Student: The target is a plasmid stabilization system protein from Gammaproteobacteria. Its site spans two helices, their connecting loop and neighbouring strands.

Target sequence: MPKVKVSKEAATELEEAAAWYEKEQVGLGSRLIDAFEHAIQLLREPNPPLTPVQGEAARLGGKKLILHRFPFSLITVQFDQTITVVAFAHHSRKPGYWKERINL

Starting nanobody, numbered sequentially along the chain: EVQLVESGGGVVQPGGSLRLSCAASGFTISKYIMYWYRQAAGIERELIASIVSDGTTQYVDSVKGRFTISRDNSENTMYLQMNSLRAEDTGLYYCARYRLPREGGIDTGFYWGQGTLVTVSS

In silico complex, binder last:
């Protein structure tokens, strides 16, 4: 079973997104965090719902898990038995802005 | 170690006021979203208010206009000023902070204090 880690950059993106949603409605930030936690549990399971990212990062093993009910994806890479979430990417951001977080 | 300690609860008449405190240690409160929850007997905890890192505050409708969340960053303490208290405000009041994943870990959830009891009785 893979070990799951969250990078500092992805954690920061989650924090910023949660604060943004919380300013829209009380509790909405905590609902985003709950959705993130559910996604992390899915990554721990056999056959997580990952799809390859677009472009060159796919060759380096870049994959994404699309979040339910929020316009974000977890961008992942796997080395050995460890899946690392390198980005918590809003779907409106430039595709691949996280590419340098994946080891070239 | 992250710790949250609530205080300031007590017994008050309807229409009265109380000020709750949440003393935080092990982290800087201004860097996180902080929450107030309450729990009446036999009911699940209910979110009532939040303050985000930039100081913006949010409230549920049932307390809006009566409760004010604030913080004192120099004391690392969050407050809940409760005015115009009603019987339905009776309960155990908690402050909370969401737990963020550390780099290399996935330890998510919330940190909770022990709660402080507020009783509004005529």
């Amino acid at each position: 079973m893979p070990k799951v880690k969250v990078s500092k950059e992805a954690a920061t993106e989650l924090e910023e997104a949660a604060a943004w949603y919380e300013k829209e409605q009380v509790g909405l930030g905590s609902r985003l965090i709950d959705a993130f936690e559910h996604a992390i549990q899915l990554l721990r399971e056999p056959n997580p719902p990952l799809t390859p990212v677009q472009g060159e990062a796919a060759r380096l093993g870049g994959k994404k898990l699309i979040l339910h009910r929020f316009p974000f994806s977890l961008i992942t890479v796997q080395f050995d038995q460890t899946i690392t979430v390198v980005a918590f990417a809003h779907h409106s951001r430039k595709p691949g802005y996280w590419k340098e977080r994946i080891n070239l | 170690e992250v710790q949250l300690v609530e205080s300031g609860g007590g017994v008050v008449q309807p229409g009265g006021s109380l000020r709750l405190s949440c003393a935080a240690s092990g982290f800087t409160i201004s860097k996180y979203i902080m929450y107030w929850y309450r729990q009446a007997a036999g009911i699940e905890r209910e979110l009532i208010a939040s303050i985000v890192s930039d100081g913006t505050t949010q409230y549920v409708d049932s307390v809006k206009g009566r409760f004010t969340i604030s913080r004192d960053n120099s004391e690392n303490t969050m407050y809940l000023q409760m005015n115009s208290l009603r019987a339905e405000d009776t309960g155990l009041y908690y402050c909370a902070r969401y737990r963020l994943p550390r780099e290399g870990g996935i330890d998510t959830g919330f940190y909770w204090g022990q709660g402080t009891l507020v009783t509004v009785s005529s």

Tutor: All structures and binding effects here are computed predictions, not experimental measurements. Each variant modifies the current lead, the best nanobody so far.

Student: Binder Tyr35 hydrogen-bonds to target Glu22 and the Ser30 backbone, Gln58 to target Lys23's backbone, and Ile106 rests on target Val4, Lys5 and Ile40. Would p.Tyr35Arg, p.Gln58Asn and p.Ile106Pro make a stronger or weaker candidate?

Tutor: Weaker, the predictions suggest. Asn58 still bonds to the target backbone, but Arg35 makes only glancing contact and Pro106 none that lasts, which probably explains the loss.

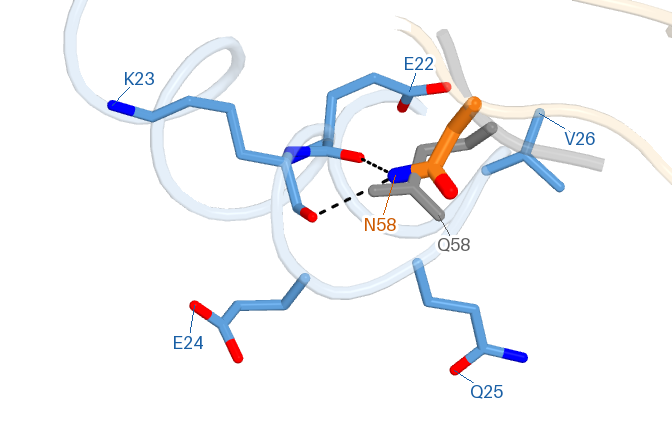
Binder p.Gln58Asn, old side chain gray and new orange, with target Glu22, Lys23 and Val26 in blue. These views use one predicted model apiece and draw its polar contacts as dashes; the text counts only contacts that most of the models share.

Student: Near Ile106 in CDR3, Thr108 lies against target Glu37. Is binding enhanced by p.Ile106Met with p.Thr108Arg?

Tutor: No, predicted binding is essentially unaltered. Met106 keeps only target Ile40 and Arg108 keeps target Glu37, apparently enough.

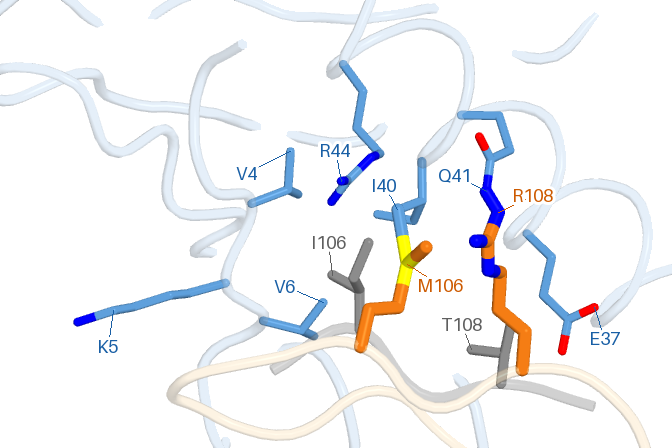
Binder p.Ile106Met and p.Thr108Arg beside target Val4, Glu37 and Ile40.

Student: Gly105 grazes target Val4 and Lys5. How does p.Gly105Gln with p.Tyr35Phe and p.Thr108Arg stack up against the current lead?

Tutor: Roughly level, as modelled. Gln105 and Arg108 make little contact. Phe35 loses the hydrogen bonds but packs against target Glu22 and Ser30, suggesting that the ring matters more than its hydroxyl.

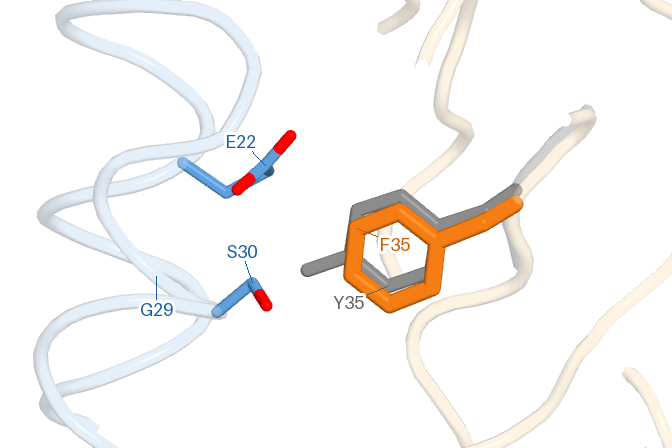
Binder p.Tyr35Phe beside target Glu22, Gly29 and Ser30.

Student: Leu100 leans on target Glu15. Does p.Leu100Asp with p.Tyr35Lys make a poorer binder?

Tutor: Yes, a far poorer one in the predictions, with no reliable placement on the target. Losing the ring and bringing an acid near a glutamate could both hurt.

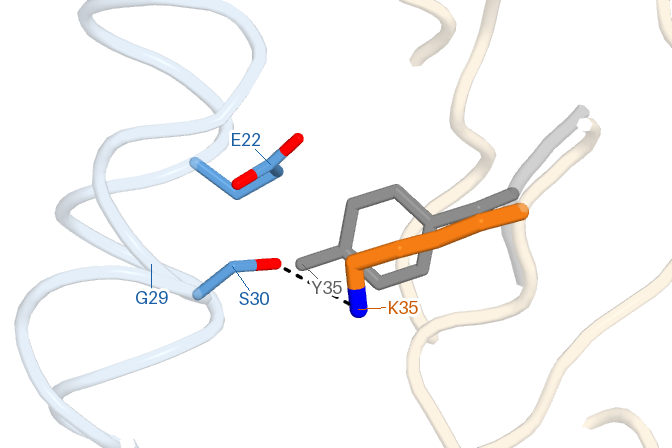
Binder p.Tyr35Lys beside target Glu22, Gly29 and Ser30.

Student: Tyr98 contacts target Ile33, Pro101 sits against target Val6 and Phe36, and Gly104 skims target Lys5. Is binding gained or reduced with p.Tyr98Met, p.Pro101Ser and p.Gly104Tyr?

Tutor: Predicted binding is reduced. Met98 reaches target Glu15 and Ile33, but Ser101 and Tyr104 hardly engage. Lost ring packing at binder position 98 or 101 may be responsible.

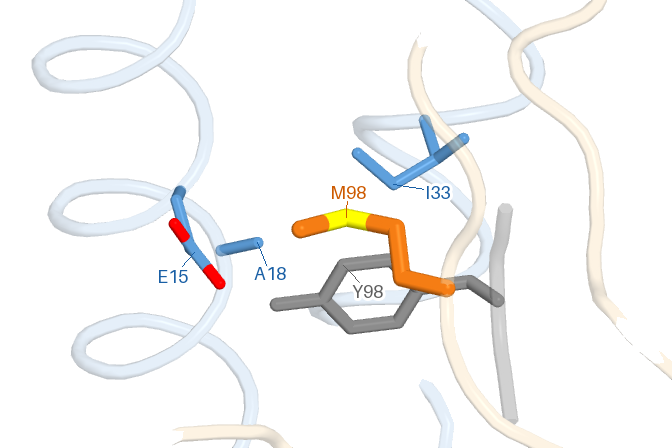
Binder p.Tyr98Met beside target Glu15, Ala18 and Ile33.

Student: The binder's own Ile33, in CDR1, covers target Ala18, Ala19 and Glu22. Does p.Ile33Glu with p.Leu100Asn leave affinity intact?

Tutor: No, predicted affinity drops sharply. The nanobody sits differently, with both new residues hydrogen-bonding to target His38. A carboxylate probably suits the original patch of alanines and glutamate badly.

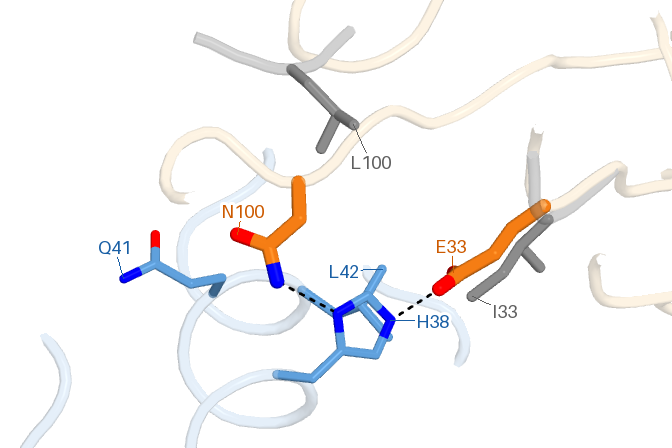
Binder p.Ile33Glu and p.Leu100Asn near target His38 and Gln41, with the old binder overlaid on the new pose.

Student: Asp54 in CDR2 forms a salt bridge with target Lys23. Would p.Asp54Gln, p.Leu100His and p.Ile106Glu make a stronger or weaker candidate?

Tutor: Much weaker, by prediction. His100 gains a hydrogen bond to target Glu15, but the salt bridge disappears and Glu106 leaves its hydrophobic patch. Those losses likely outweigh the gain.

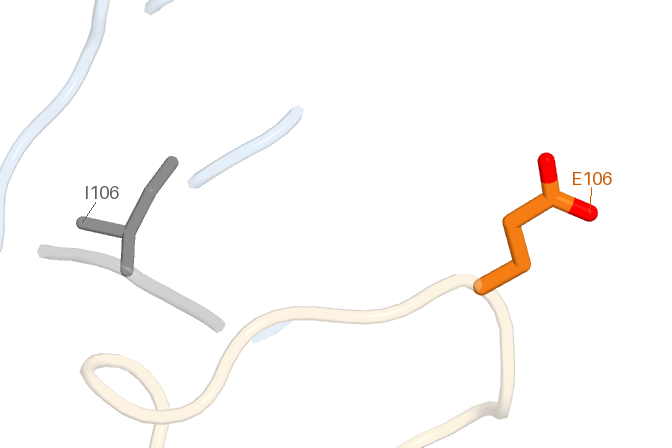
Binder p.Ile106Glu, with the old binder overlaid on the new pose and no target residue near enough to draw.

Student: Ser50, like Tyr35, hydrogen-bonds to target Glu22. Is binding enhanced by p.Tyr35His with p.Ser50Lys?

Tutor: No, computed binding is greatly diminished, and no dependable pose emerges. Lysine complements glutamate in charge, but may be too long for the space serine occupies.

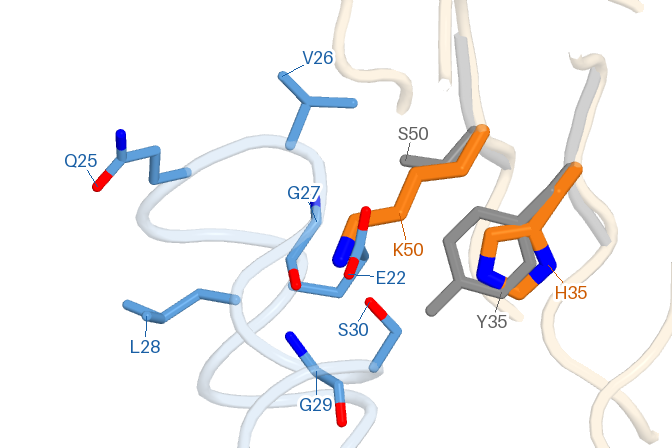
Binder p.Ser50Lys and p.Tyr35His, overlaid on the earlier pose near target Glu22, Val26 and Ser30.

Student: Gln58 also packs against target Lys23 and Val26. How does p.Gln58Asp with p.Gly104Tyr and p.Thr108Arg compare with the current lead?

Tutor: Behind it in predicted binding. Asp58 trades target Lys23 for a bond to the Val26 backbone, Tyr104 brushes target Val4, and Arg108 keeps target Glu37. Losing the lysine contact is a plausible cause.

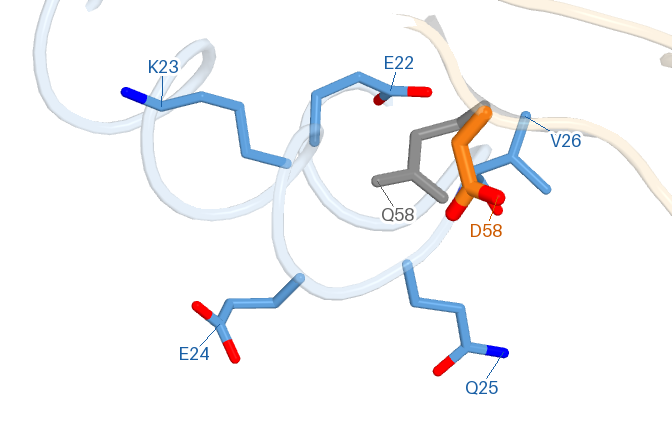
Binder p.Gln58Asp beside target Lys23 and Val26.

Student: Arg102 only grazes target Val6. Does p.Arg102Phe with p.Gly104Tyr make a poorer binder?

Tutor: No, an equivalent one is predicted. Phe102 stays peripheral, while Tyr104 gains target Lys3 and Ile106 loses target Ile40, perhaps an even trade.

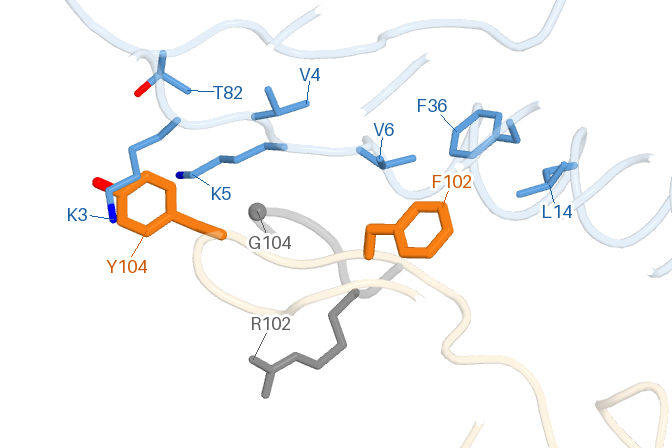
Binder p.Arg102Phe and p.Gly104Tyr beside target Lys3 and Val6.

Student: Returning to Ser50 at target Glu22 and Ile106 at target Val4, is binding gained or reduced with p.Ser50Arg and p.Ile106Leu?

Tutor: Greatly reduced, as computed, with no trustworthy pose. Leucine is a conservative substitution, so suspicion again falls on a long cation at binder position 50, though it is never tried alone.

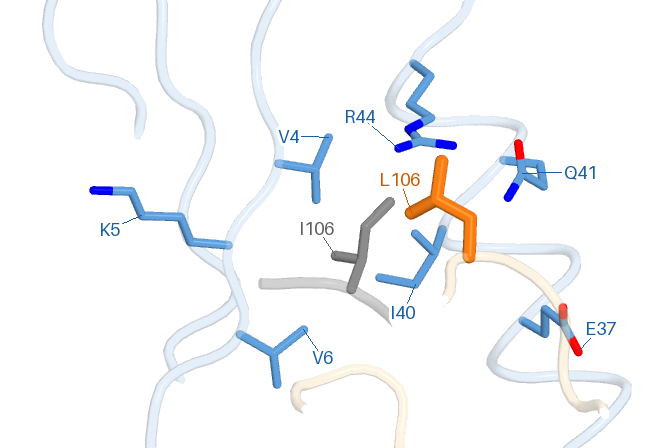
Binder p.Ile106Leu, overlaid on the earlier pose near target Val4, Lys5 and Ile40.

Student: With Leu100 at target Glu15 and Gly104 near target Lys5, do p.Leu100Ile and p.Gly104Lys leave affinity intact?

Tutor: Yes, predicted affinity is intact. Ile100 merely brushes that glutamate and Lys104 finds no steady partner, but Tyr35 adds packing on target Ser30, possibly compensating. The starting nanobody remains the current lead.

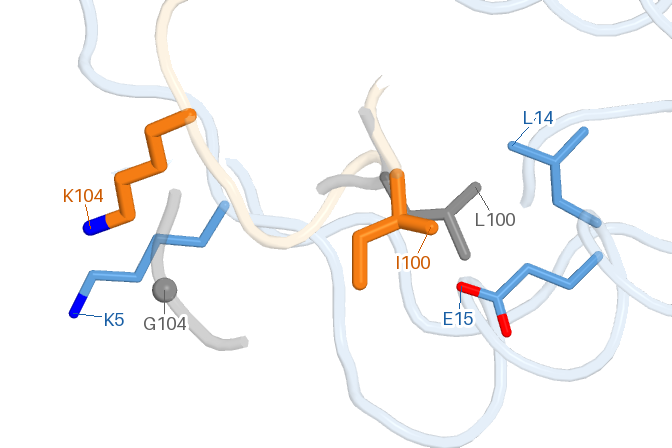
Binder p.Leu100Ile and p.Gly104Lys beside target Lys5, Leu14 and Glu15.

Student: Gln58 holds target Lys23 and Val26, while Phe110 skims target Ser30. How do p.Gln58Lys, p.Leu100Ile and p.Phe110Met stack up?

Tutor: Ahead in predicted binding, so this becomes the current lead. Lys58 preserves glutamine's contacts, Ile100 packs against target Ala11 and Glu15, and Met110 has no lasting contact. Positive charge may suit the acidic helix end near target Glu22 and Glu24, but no single substitution can be credited.

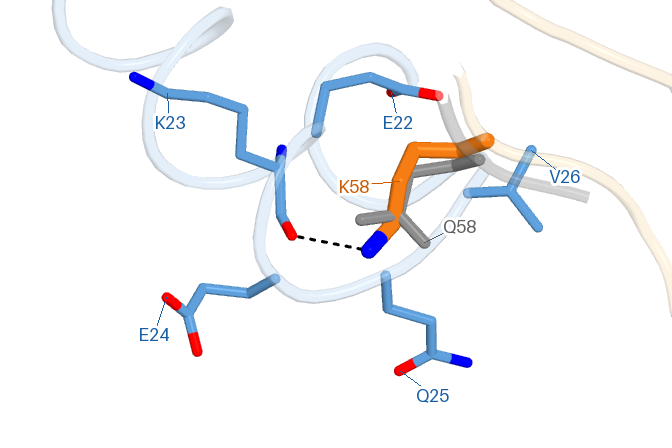
Binder p.Gln58Lys beside target Glu22, Lys23, Glu24 and Val26.

Student: Tyr98 now touches target Ser30 and Ile33 and hydrogen-bonds to target Asp34, while Thr108 still meets target Glu37. Is binding enhanced by p.Tyr98Trp with p.Thr108Ile?

Tutor: Yes, predicted binding is enhanced, and both carry forward. Trp98 hydrogen-bonds to target Ser30 and covers Ile33 and Asp34, while Ile108 adds target Phe36. Broader hydrophobic coverage of this helix probably outweighs losses elsewhere, including Pro101's packing on target Val6.

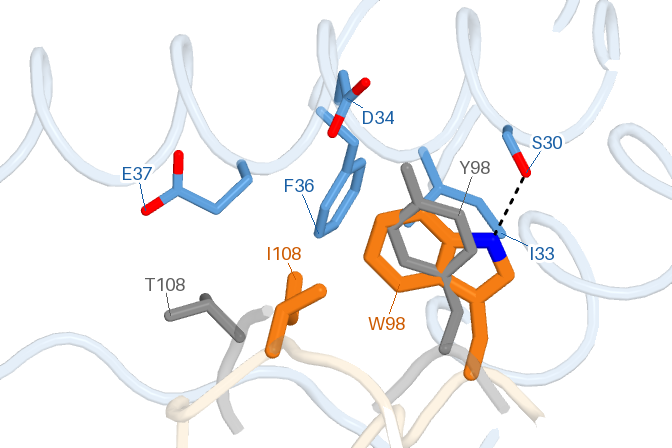
Binder p.Tyr98Trp and p.Thr108Ile beside target Ser30, Ile33, Asp34 and Phe36.

Student: Here Gly104 grazes target Lys5 and Val6, and Ile106 rests on target Val6 and Ile40. How do p.Gly104Glu and p.Ile106Val compare with the current lead?

Tutor: Roughly level, as modelled, so neither is kept. Glu104 lies against target Lys3 and Lys5 and bonds to Thr82, and binder Asp107 forms a salt bridge with target Arg44. Val106 loses the hydrophobic packing, which may cancel those gains.

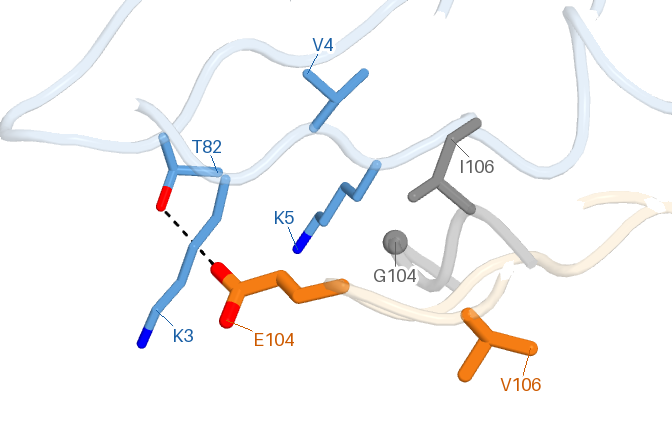
Binder p.Gly104Glu and p.Ile106Val near target Lys3, Lys5 and Thr82, with the old binder overlaid on the new pose.

Student: Pro101 now only brushes target Val6 and Ala11, and Gly105 skims that same valine. Does p.Pro101Asn with p.Gly105Tyr make a poorer binder?

Tutor: No, a better one is predicted, and it becomes the current lead. Tyr105 lies along target Lys3, Val4 and Lys5, and Arg102 gains contacts from target Val6 to Lys8, although Ile100 loses some packing. Asn101 has no steady partner. Removing proline may let the loop settle while tyrosine covers the strand.

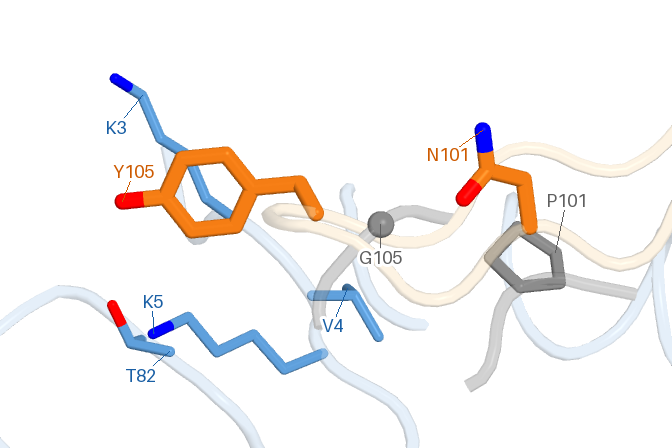
Binder p.Gly105Tyr and p.Pro101Asn with target Lys3, Val4 and Lys5.

Student: Tyr35 and Trp98 both hydrogen-bond to target Ser30, and Thr56 touches target Lys23. Is binding gained or reduced with p.Tyr35Ala, p.Thr56Ala and p.Trp98Lys?

Tutor: Predicted binding is severely reduced, and the nanobody cannot be placed reliably. Removing two aromatic side chains probably hollows out the centre of the interface.

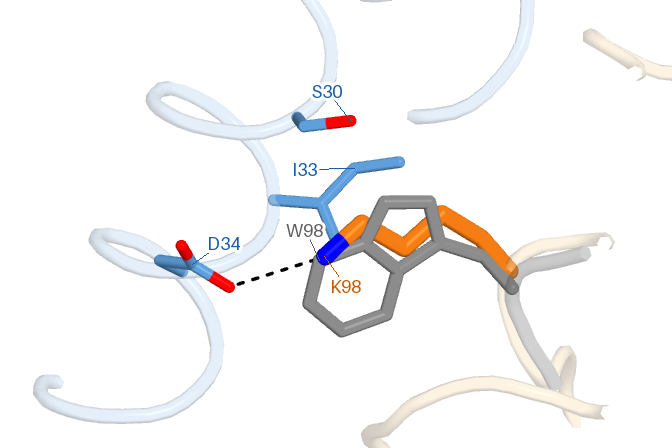
Binder p.Trp98Lys beside target Ser30, Ile33 and Asp34.

Student: Tyr59 grazes target Val26, Arg102 bonds to target Val6's backbone, and Ile106's backbone bonds to target Val4 and Arg44. Do p.Tyr59Leu, p.Arg102Asn and p.Ile106Val leave affinity intact?

Tutor: No, computed affinity drops. Leu59 stays marginal, and Val106 keeps its packing but loses target Arg44. Asn102 gives up the backbone bond and the packing on target Ser7, Lys8 and Ala11, probably because it lacks arginine's reach.

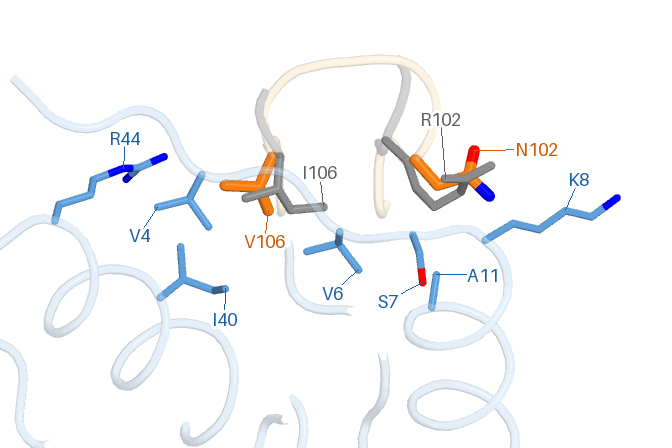
Binder p.Ile106Val and p.Arg102Asn beside target Val4, Val6, Lys8 and Arg44.

Student: Ile108 sits against target Phe36 and Glu37, while Tyr59 and Gly104 hardly engage. Would p.Tyr59Met, p.Gly104Gln and p.Ile108Tyr make a stronger or weaker candidate?

Tutor: Much weaker, the predictions suggest. Met59 and Gln104 stay peripheral, Tyr108 loses target Phe36, and binder Trp98, Ile100 and Arg102 shed contacts too. The bulky ring may displace CDR3.

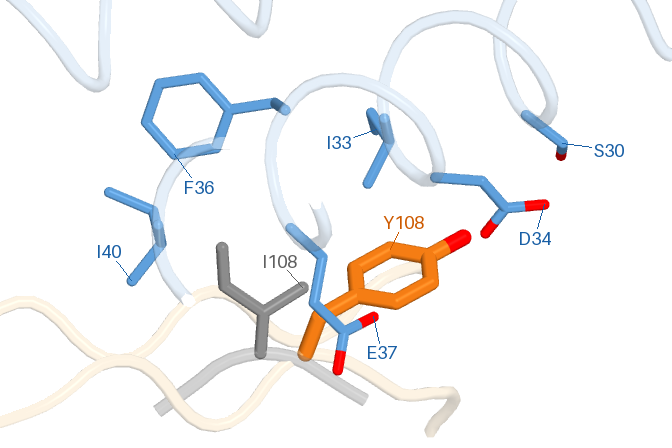
Binder p.Ile108Tyr beside target Ile33, Phe36, Glu37 and Ile40.

Student: Which design is best overall?

Tutor: The one carrying p.Gln58Lys, p.Tyr98Trp, p.Leu100Ile, p.Pro101Asn, p.Gly105Tyr, p.Thr108Ile and p.Phe110Met. It is predicted to bind far better than the start, with a confidently modelled interface.

Its sequence: EVQLVESGGGVVQPGGSLRLSCAASGFTISKYIMYWYRQAAGIERELIASIVSDGTTKYVDSVKGRFTISRDNSENTMYLQMNSLRAEDTGLYYCARWRINREGYIDIGMYWGQGTLVTVSS

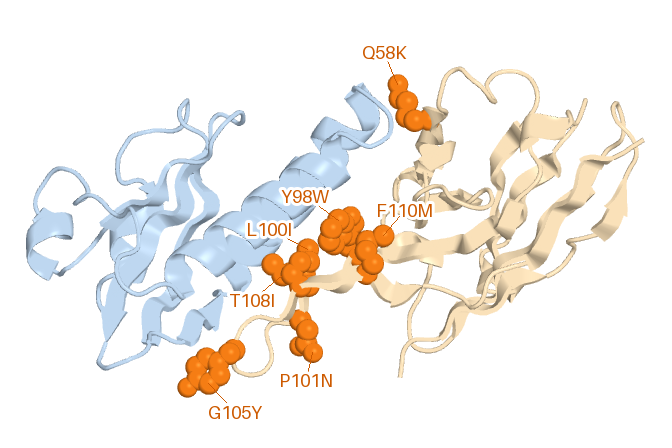
The final complex, with the target pale blue, the binder pale orange and side chains that differ from the start as orange spheres.

Student: What does this target want from a binder?

Tutor: Around target Ala18 to Val26, the predictions favor hydrophobic Ile33 and framework Leu47 on the binder, an aromatic ring at 35 and a small hydrogen-bonding residue at 50. They also favor Asp54 opposite target Lys23, and a long side chain at 58 that reaches that lysine's backbone.

In CDR3, they favor Trp98 and Ile108 against the helix bearing target Ile33 and Phe36, an aliphatic residue at 100, and Arg102, Tyr105 and hydrophobic Ile106 along the target's first strand.

They disfavor variants with long cations at binder positions 35, 50 or 98, acids at 33, 58, 100 or 106, or tyrosine at 108. Because the substitutions come in groups, each preference is an inference, but matching a target charge seems no replacement for fitting the available space.